The surface this nanobody covers on its target, a glutaredoxin family protein from Flavobacteriales, is built mostly of strands, where nonpolar side chains lie alongside a histidine, a tyrosine and a glutamate. All structures and outcomes described here are computed predictions, not laboratory measurements.

Target sequence: MKPLIEKLLLEDATIHKVKYDKEWFYNLDDIAFYLKEDLSEVDFIHLPMLIFDEEEIVKCSTFEEIQRGRKEAK

Starting nanobody: EVQLVESGGGLVQPGGSLTLSCAASGFTFSRSTMAWYRQAPGKKRELVAGVATGGSTEYMDSVKGRFTISRDNAKNSVYLQMNSLRAEDTAVYYCAAFVWGDGLKEYWGQGTLVTVSS

Computed backbone of the complex, before any changes:
């Protein structure tokens, strides 16, 4: 399992993210591509994000939820 | 002050239709993604449908093909057309707005009750 460090996600412009309710939420498709992992077990919500200058409603999760879902996926 | 006022809820028979409306004020409507959520008794509030500022939409799986979200930026309004209603669609429906600032904030109204029953 590839180690995941939140500071690197925040610094990576290819990983779309939004600050919502004082927490960072990350685009799950971007995280799945970055990790080359199936994140179908990760709990998510839908939030708008700016993706290539267009607002899209995307599945996203916090760092904690991503890590928890990765541990539960086998 | 952000205000969202839902209307159009009521009692309807299975297979029937309703149109929900939401009038918005207190923010720049054209720059905010709008959504409908619902909450049935004993269940968590869940996203039903959303429409982004550019018009792209998202629907929960169980309503795809039956519900249509739309927005009218000139009227600061968002709508939910609900067709082929089922008993499981019974819930309080909430209009929600995602407002950009130093981050994203979500606001919602008081809700409108939809009851699908014979």
């Amino acid at each position: 399992m590839k180690p995941l460090i939140e500071k690197l996600l925040l610094e990576d412009a290819t990983i779309h993210k939004v600050k919502y309710d004082k927490e960072w939420f990350y685009n799950l498709d971007d995280i799945a591509f970055y990790l080359k992992e199936d994140l179908s077990e990760v709990d998510f919500i839908h939030l708008p994000m700016l993706i290539f200058d267009e607002e899209e409603i995307v599945k996203c999760s916090t760092f904690e939820e991503i890590q928890r879902g990765r541990k539960e996926a086998k | 002050e952000v205000q969202l006022v839902e209307s159009g809820g009521g009692l309807v028979q299975p297979g029937g239709s309703l149109t929900l409306s939401c009038a918005a004020s207190g923010f720049t409507f054209s720059r905010s993604t709008m959504a409908w959520y619902r909450q049935a008794p004993g269940k968590k509030r869940e996203l039903v449908a959303g429409v982004a500022t550019g018009g792209s939409t998202e629907y929960m799986d169980s309503v795809k093909g039956r519900f249509t979200i739309s927005r009218d930026n000139a009227k600061n309004s968002v709508y939910l057309q609900m067709n082929s209603l089922r008993a499981e669609d019974t819930a309080v429906y909430y209009c929600a707005a995602f407002v950009w600032g130093d981050g994203l904030k979500e606001y919602w109204g008081q809700g409108t009750l939809v009851t699908v029953s014979s």

Numbering runs sequentially along each chain, without an antibody scheme. The binder's CDR1 and CDR2 loops meet target H46, P48, E55 and I57, while CDR3 reaches from target L47 and P48 across to V18, K19 and Y20. Each design modifies the running best, initially the starting nanobody.

The first design makes the replacement T33→H in CDR1, where threonine rests against target P48 and I57 and hydrogen-bonds to E55. The result is expected to be a weaker binder. No reliable pose emerges, so it is only an inference that histidine reproduces threonine's packing and hydrogen bond poorly.

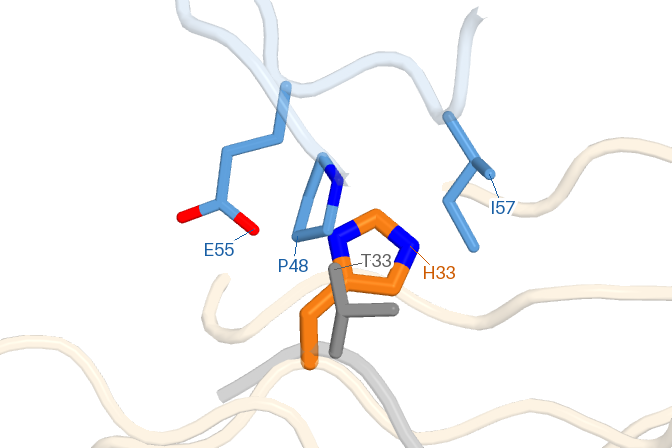
T33→H beside target P48, E55 and I57, with the old side chain gray, the new one orange and target residues blue. Dashes in these pictures mark polar contacts in a single prediction; the text follows the consensus of the predictions, so the two can differ.

V51→N changes a CDR2 valine that only grazes target I57. This design is also expected to be a weaker binder, and it cannot be placed on the target with confidence. So slight a contact explains little; the nonpolar valine may matter more for supporting its own loop.

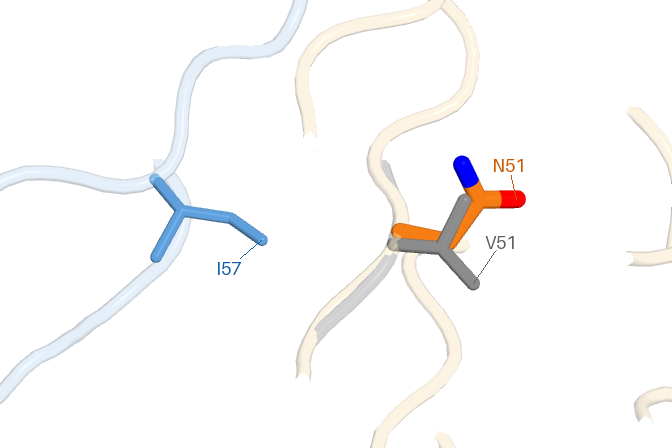
V51→N near target I57.

Further along CDR2, E58→Y replaces a glutamate lying against target H46 and I57. A stronger binder is expected, and the design becomes the running best. Tyrosine touches the same pair, and its broad ring probably covers them better than a flexible, charged side chain. Elsewhere, binder W100 gains packing against target E55, while binder L104 and E106 lose some of theirs.

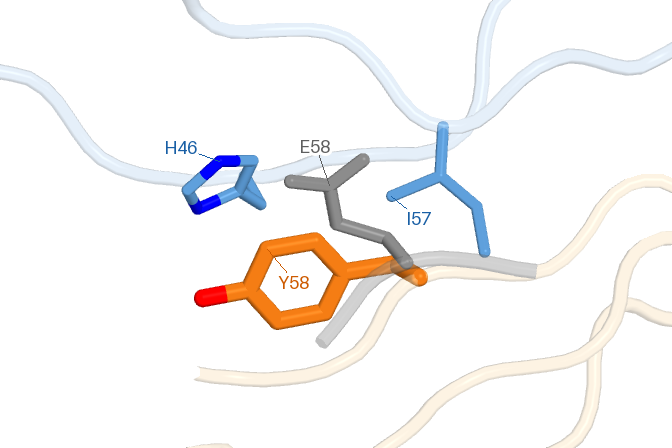
E58→Y with target H46 and I57.

L104→E alters a CDR3 leucine that contacts target V18, Y20 and P48 and pairs its backbone with that of K19. The design is expected to be a weaker binder. Glutamate merely brushes V18, the backbone pairing disappears, and the nanobody shifts, forming new framework contacts. The likely cause is the cost of burying a charge among nonpolar groups.

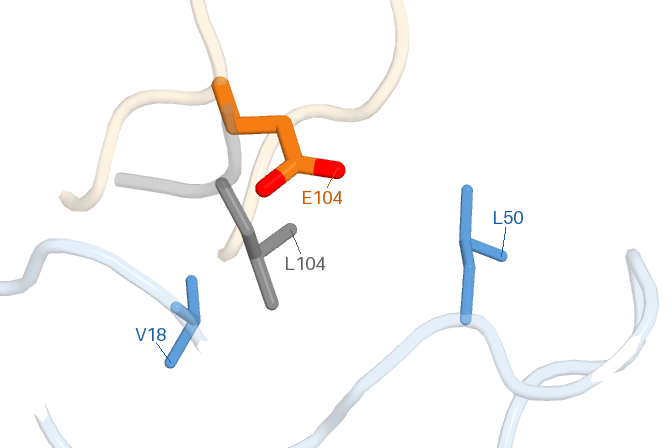
L104→E near target V18 and L50, with the old binder laid onto the new pose.

Y58→F removes the hydroxyl from the CDR2 tyrosine resting on target H46 and I57. The expectation is a weaker binder. Phenylalanine keeps both partners and CDR3 even regains some packing, so the contacts do not explain the preference for tyrosine.

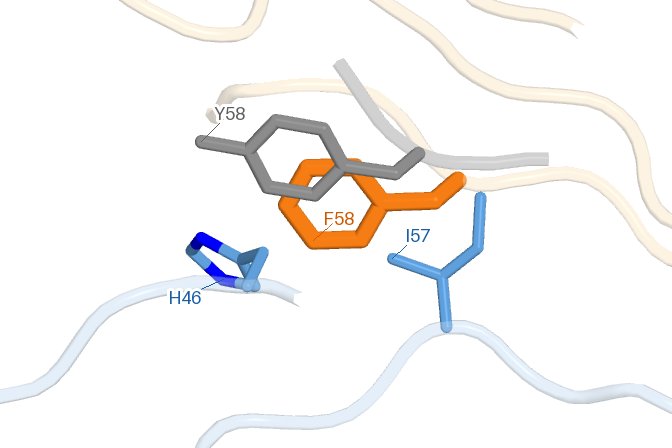
Y58→F beside target H46 and I57.

T33→Y/E106→I changes two loops at once. The CDR1 threonine touches target P48 and I57 and hydrogen-bonds to E55, while the CDR3 glutamate hydrogen-bonds to target Y20. This design is expected to be a stronger binder, and both replacements join Y58 in the running best. Y33 lies against P48, E55 and I57, and I106 against Y20. Binder framework residues Y37 and M60 now reach target H46 as binder Y58 leaves it. Trading hydrogen bonds for broader packing may be the benefit, but neither replacement can be credited alone.

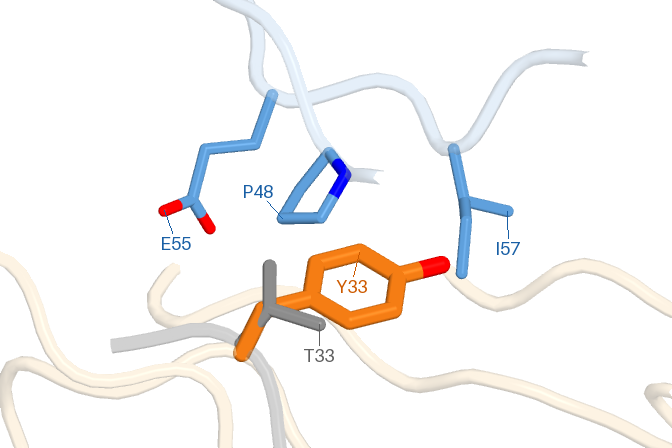
T33→Y among target P48, E55 and I57.

Y33→F takes the hydroxyl off the CDR1 ring that spans target P48, E55 and I57. Without it, the nanobody is expected to be a weaker binder. The ring retains all three neighbors, but CDR3 contacts rearrange, with binder L104 leaving target L47 and P48. The hydroxyl may help seat the ring beside the charged E55, although no hydrogen bond is evident.

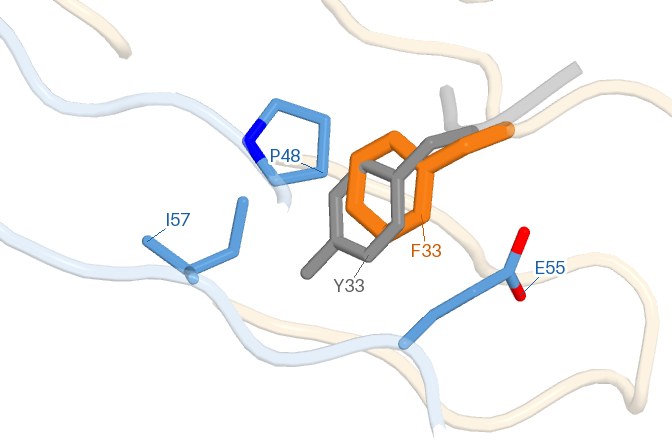
Y33→F with target P48, E55 and I57.

In CDR3, F98→N replaces a phenylalanine that bridges target L47, P48 and I57. A far weaker binder is expected, and no dependable pose is found. A small, polar amide presumably cannot stand in for a ring covering three nonpolar residues in the middle of the site.

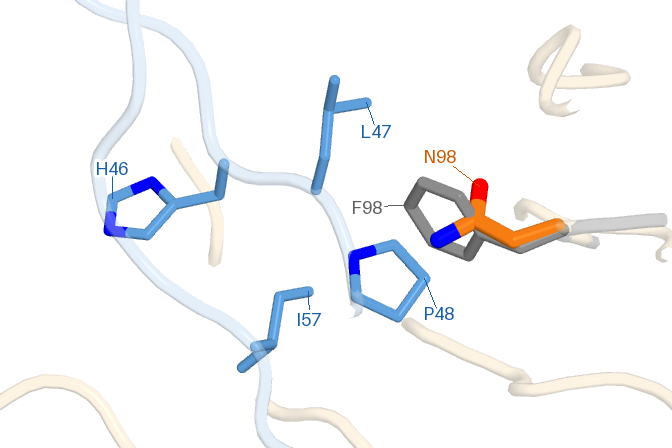
F98→N near target H46, L47, P48 and I57, with the variant laid onto the earlier design's pose.

L104→K concerns the CDR3 leucine that now touches target V18, L47 and P48 and bonds to the K19 backbone. The design is expected to be a weaker binder. The pose moves, and lysine finds no lasting partner. Since glutamate also fares poorly here, the patch appears to disfavor charge of either sign.

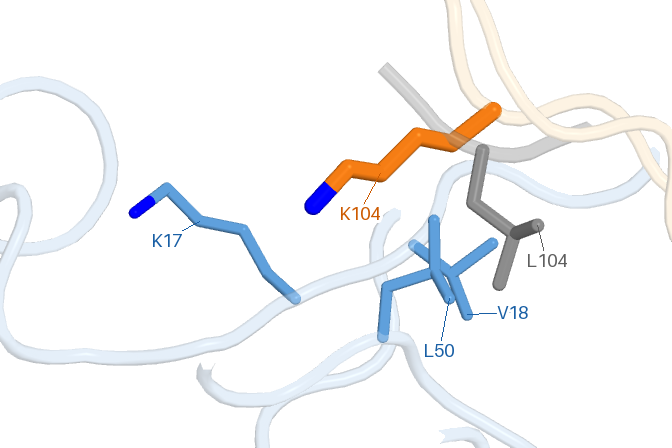
L104→K near target K17, V18 and L50, with the old binder laid onto the new pose.

Y33→P puts proline in place of the CDR1 tyrosine lying across target P48, E55 and I57. This too is expected to be a weaker binder. Proline reaches P48 and E55 but not I57, which also loses touch with binder L47 and Y58. Uncovering that isoleucine is a plausible cost, and proline may also constrain the loop.

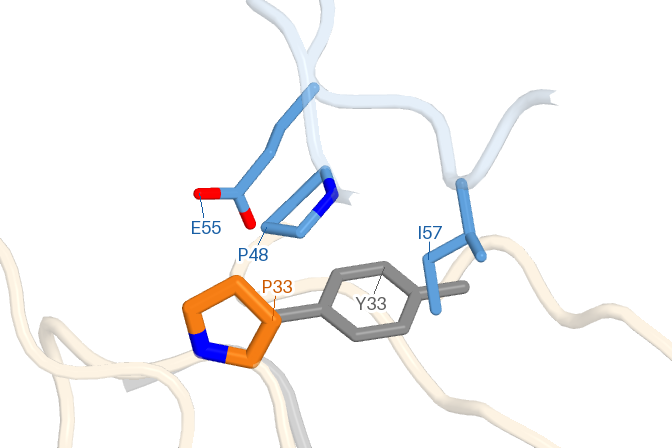
Y33→P beside target P48, E55 and I57.

Y33→A/T53→I replaces the same tyrosine over target P48, E55 and I57, together with a CDR2 threonine that hydrogen-bonds to E55. The pair is expected to give a far weaker binder. Alanine scarcely reaches E55, and isoleucine makes no consistent contact. Lost packing and lost hydrogen bonds may both contribute, in unknown shares.

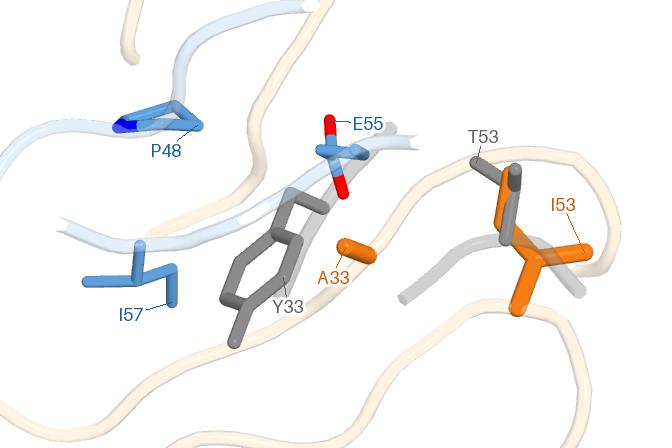
Y33→A/T53→I with target P48, E55 and I57.

Y33→S/F98→L exchanges two rings that share target P48 and I57, with Y33 also touching target E55 and F98 target L47. Again a far weaker binder is expected. Serine hydrogen-bonds to E55, leucine retains only P48, and binder T53 loses its backbone hydrogen bond to E55. One new polar contact apparently cannot repay so much lost packing.

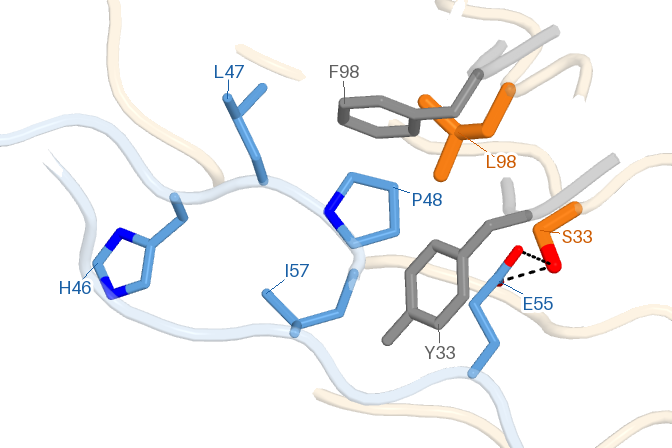
Y33→S/F98→L among target H46, L47, P48, E55 and I57.

A52→L changes a CDR2 alanine in light contact with target E55. The design is expected to be a far weaker binder and has no trustworthy pose. Leucine probably needs more room than this spot offers, which suggests that a residue making little contact can still matter by being small.

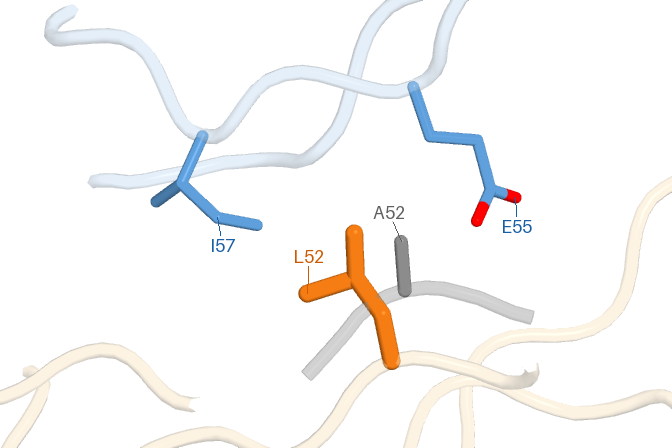
A52→L near target E55 and I57.

L104→F substitutes a ring for the CDR3 leucine that meets target V18, L47 and P48 and pairs with the K19 backbone. It is expected to be about as strong a binder, and the running best keeps leucine. Phenylalanine settles against target V18 and Y20 without the backbone bond. Unlike the charged replacements, it seems to supply enough nonpolar contact to compensate.

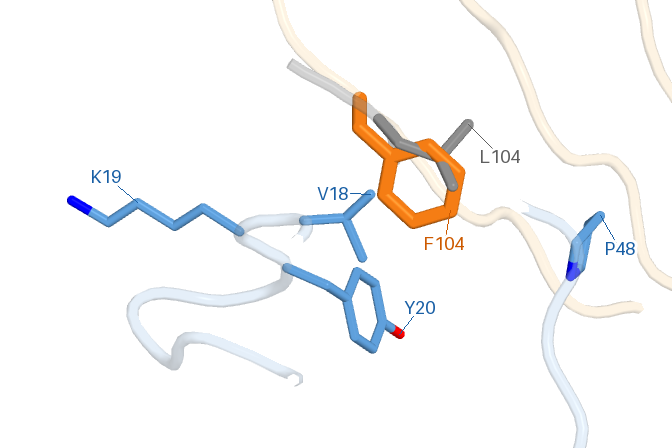
L104→F beside target V18, K19, Y20 and P48, with the old binder laid onto the new pose.

Y33→W/A52→V alters the CDR1 tyrosine on target P48, E55 and I57 and the CDR2 alanine that skims E55. The expected result is a far weaker binder, whose placement is uncertain. Two enlarged side chains may crowd the space around E55, though either could be mainly responsible.

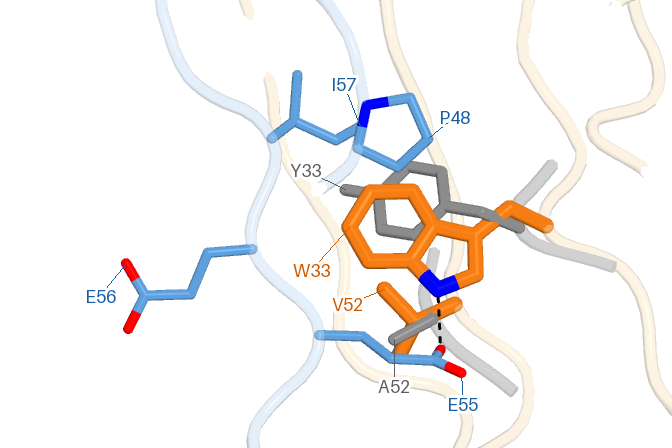
Y33→W/A52→V near target P48, E55, E56 and I57.

Y33→F/F98→M changes the CDR1 and CDR3 rings that together cover target L47, P48, E55 and I57. This design is expected to be a far weaker binder. F33 holds E55 and I57, while methionine touches only P48. The drop exceeds that for Y33→F alone, suggesting that a flexible chain at position 98 is a poor substitute for the ring even when nonpolar.

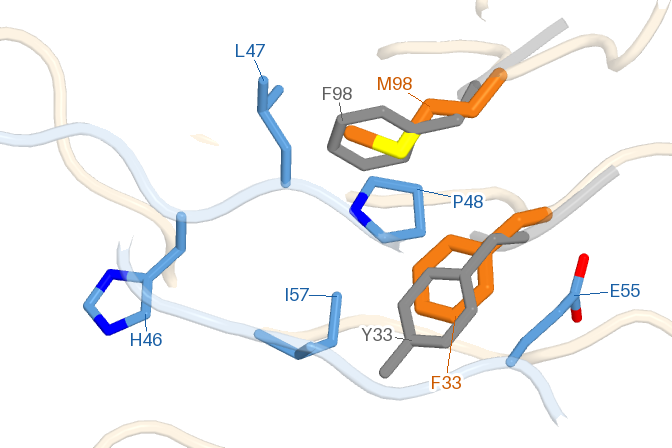
Y33→F/F98→M with target H46, L47, P48, E55 and I57.

I106→L swaps the CDR3 isoleucine resting on target Y20 for its isomer. The design is expected to be a stronger binder and becomes the running best. Leucine still meets Y20, while binder Y37 loses its hydrogen bond to target H46 and binder W100 leaves target P48. These contacts do not account for the gain; branching farther from the backbone may simply fit better.

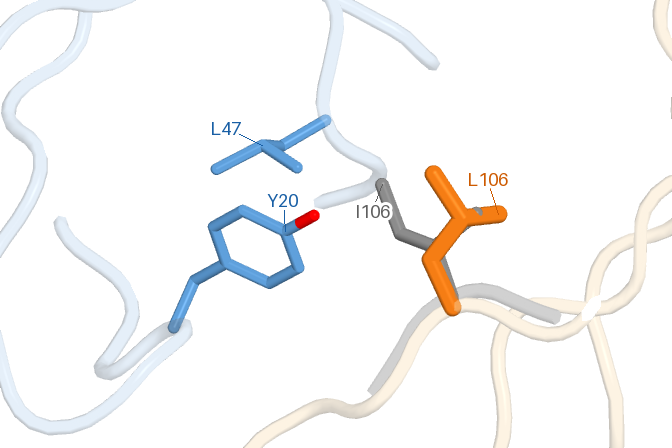
I106→L beside target Y20 and L47.

The best design overall carries T33→Y/E58→Y/E106→L. It is expected to be a far stronger binder than the start, and its interface is modelled with moderate confidence.

Final nanobody: EVQLVESGGGLVQPGGSLTLSCAASGFTFSRSYMAWYRQAPGKKRELVAGVATGGSTYYMDSVKGRFTISRDNAKNSVYLQMNSLRAEDTAVYYCAAFVWGDGLKLYWGQGTLVTVSS

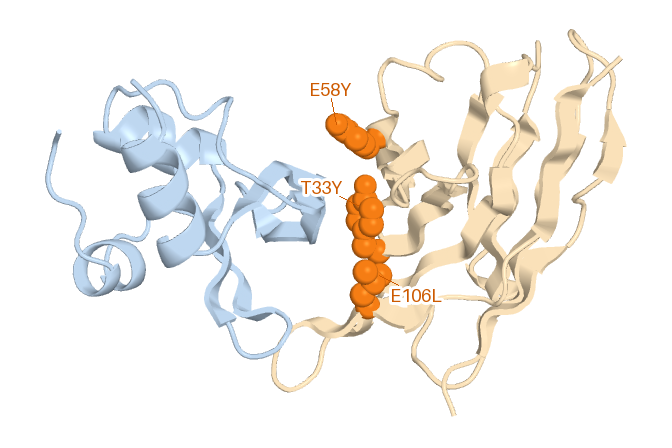
The whole final complex, with the target pale blue, the binder pale orange and side chains that differ from the start as orange spheres.

The predictions favor a binder that lays aromatic rings over the target's L47, P48 and I57. Binder F98 covers all three, Y33 spans P48, I57 and the neighboring E55, and Y58 adds to the cover of I57. At both 33 and 58, tyrosine is preferred to phenylalanine. Toward target V18 and Y20, they favor nonpolar side chains: leucine or phenylalanine at binder position 104 and leucine at 106, with the unvaried W100 also touching V18. Beside target E55, the favored arrangement keeps a small alanine at 52 and a hydrogen-bonding threonine at 53, although the evidence for threonine comes only from a paired replacement.

The changes to avoid, by the same predictions, are charge at 104, bulk at 52, asparagine for the valine at 51, loss of the ring at 98, and histidine or proline at 33.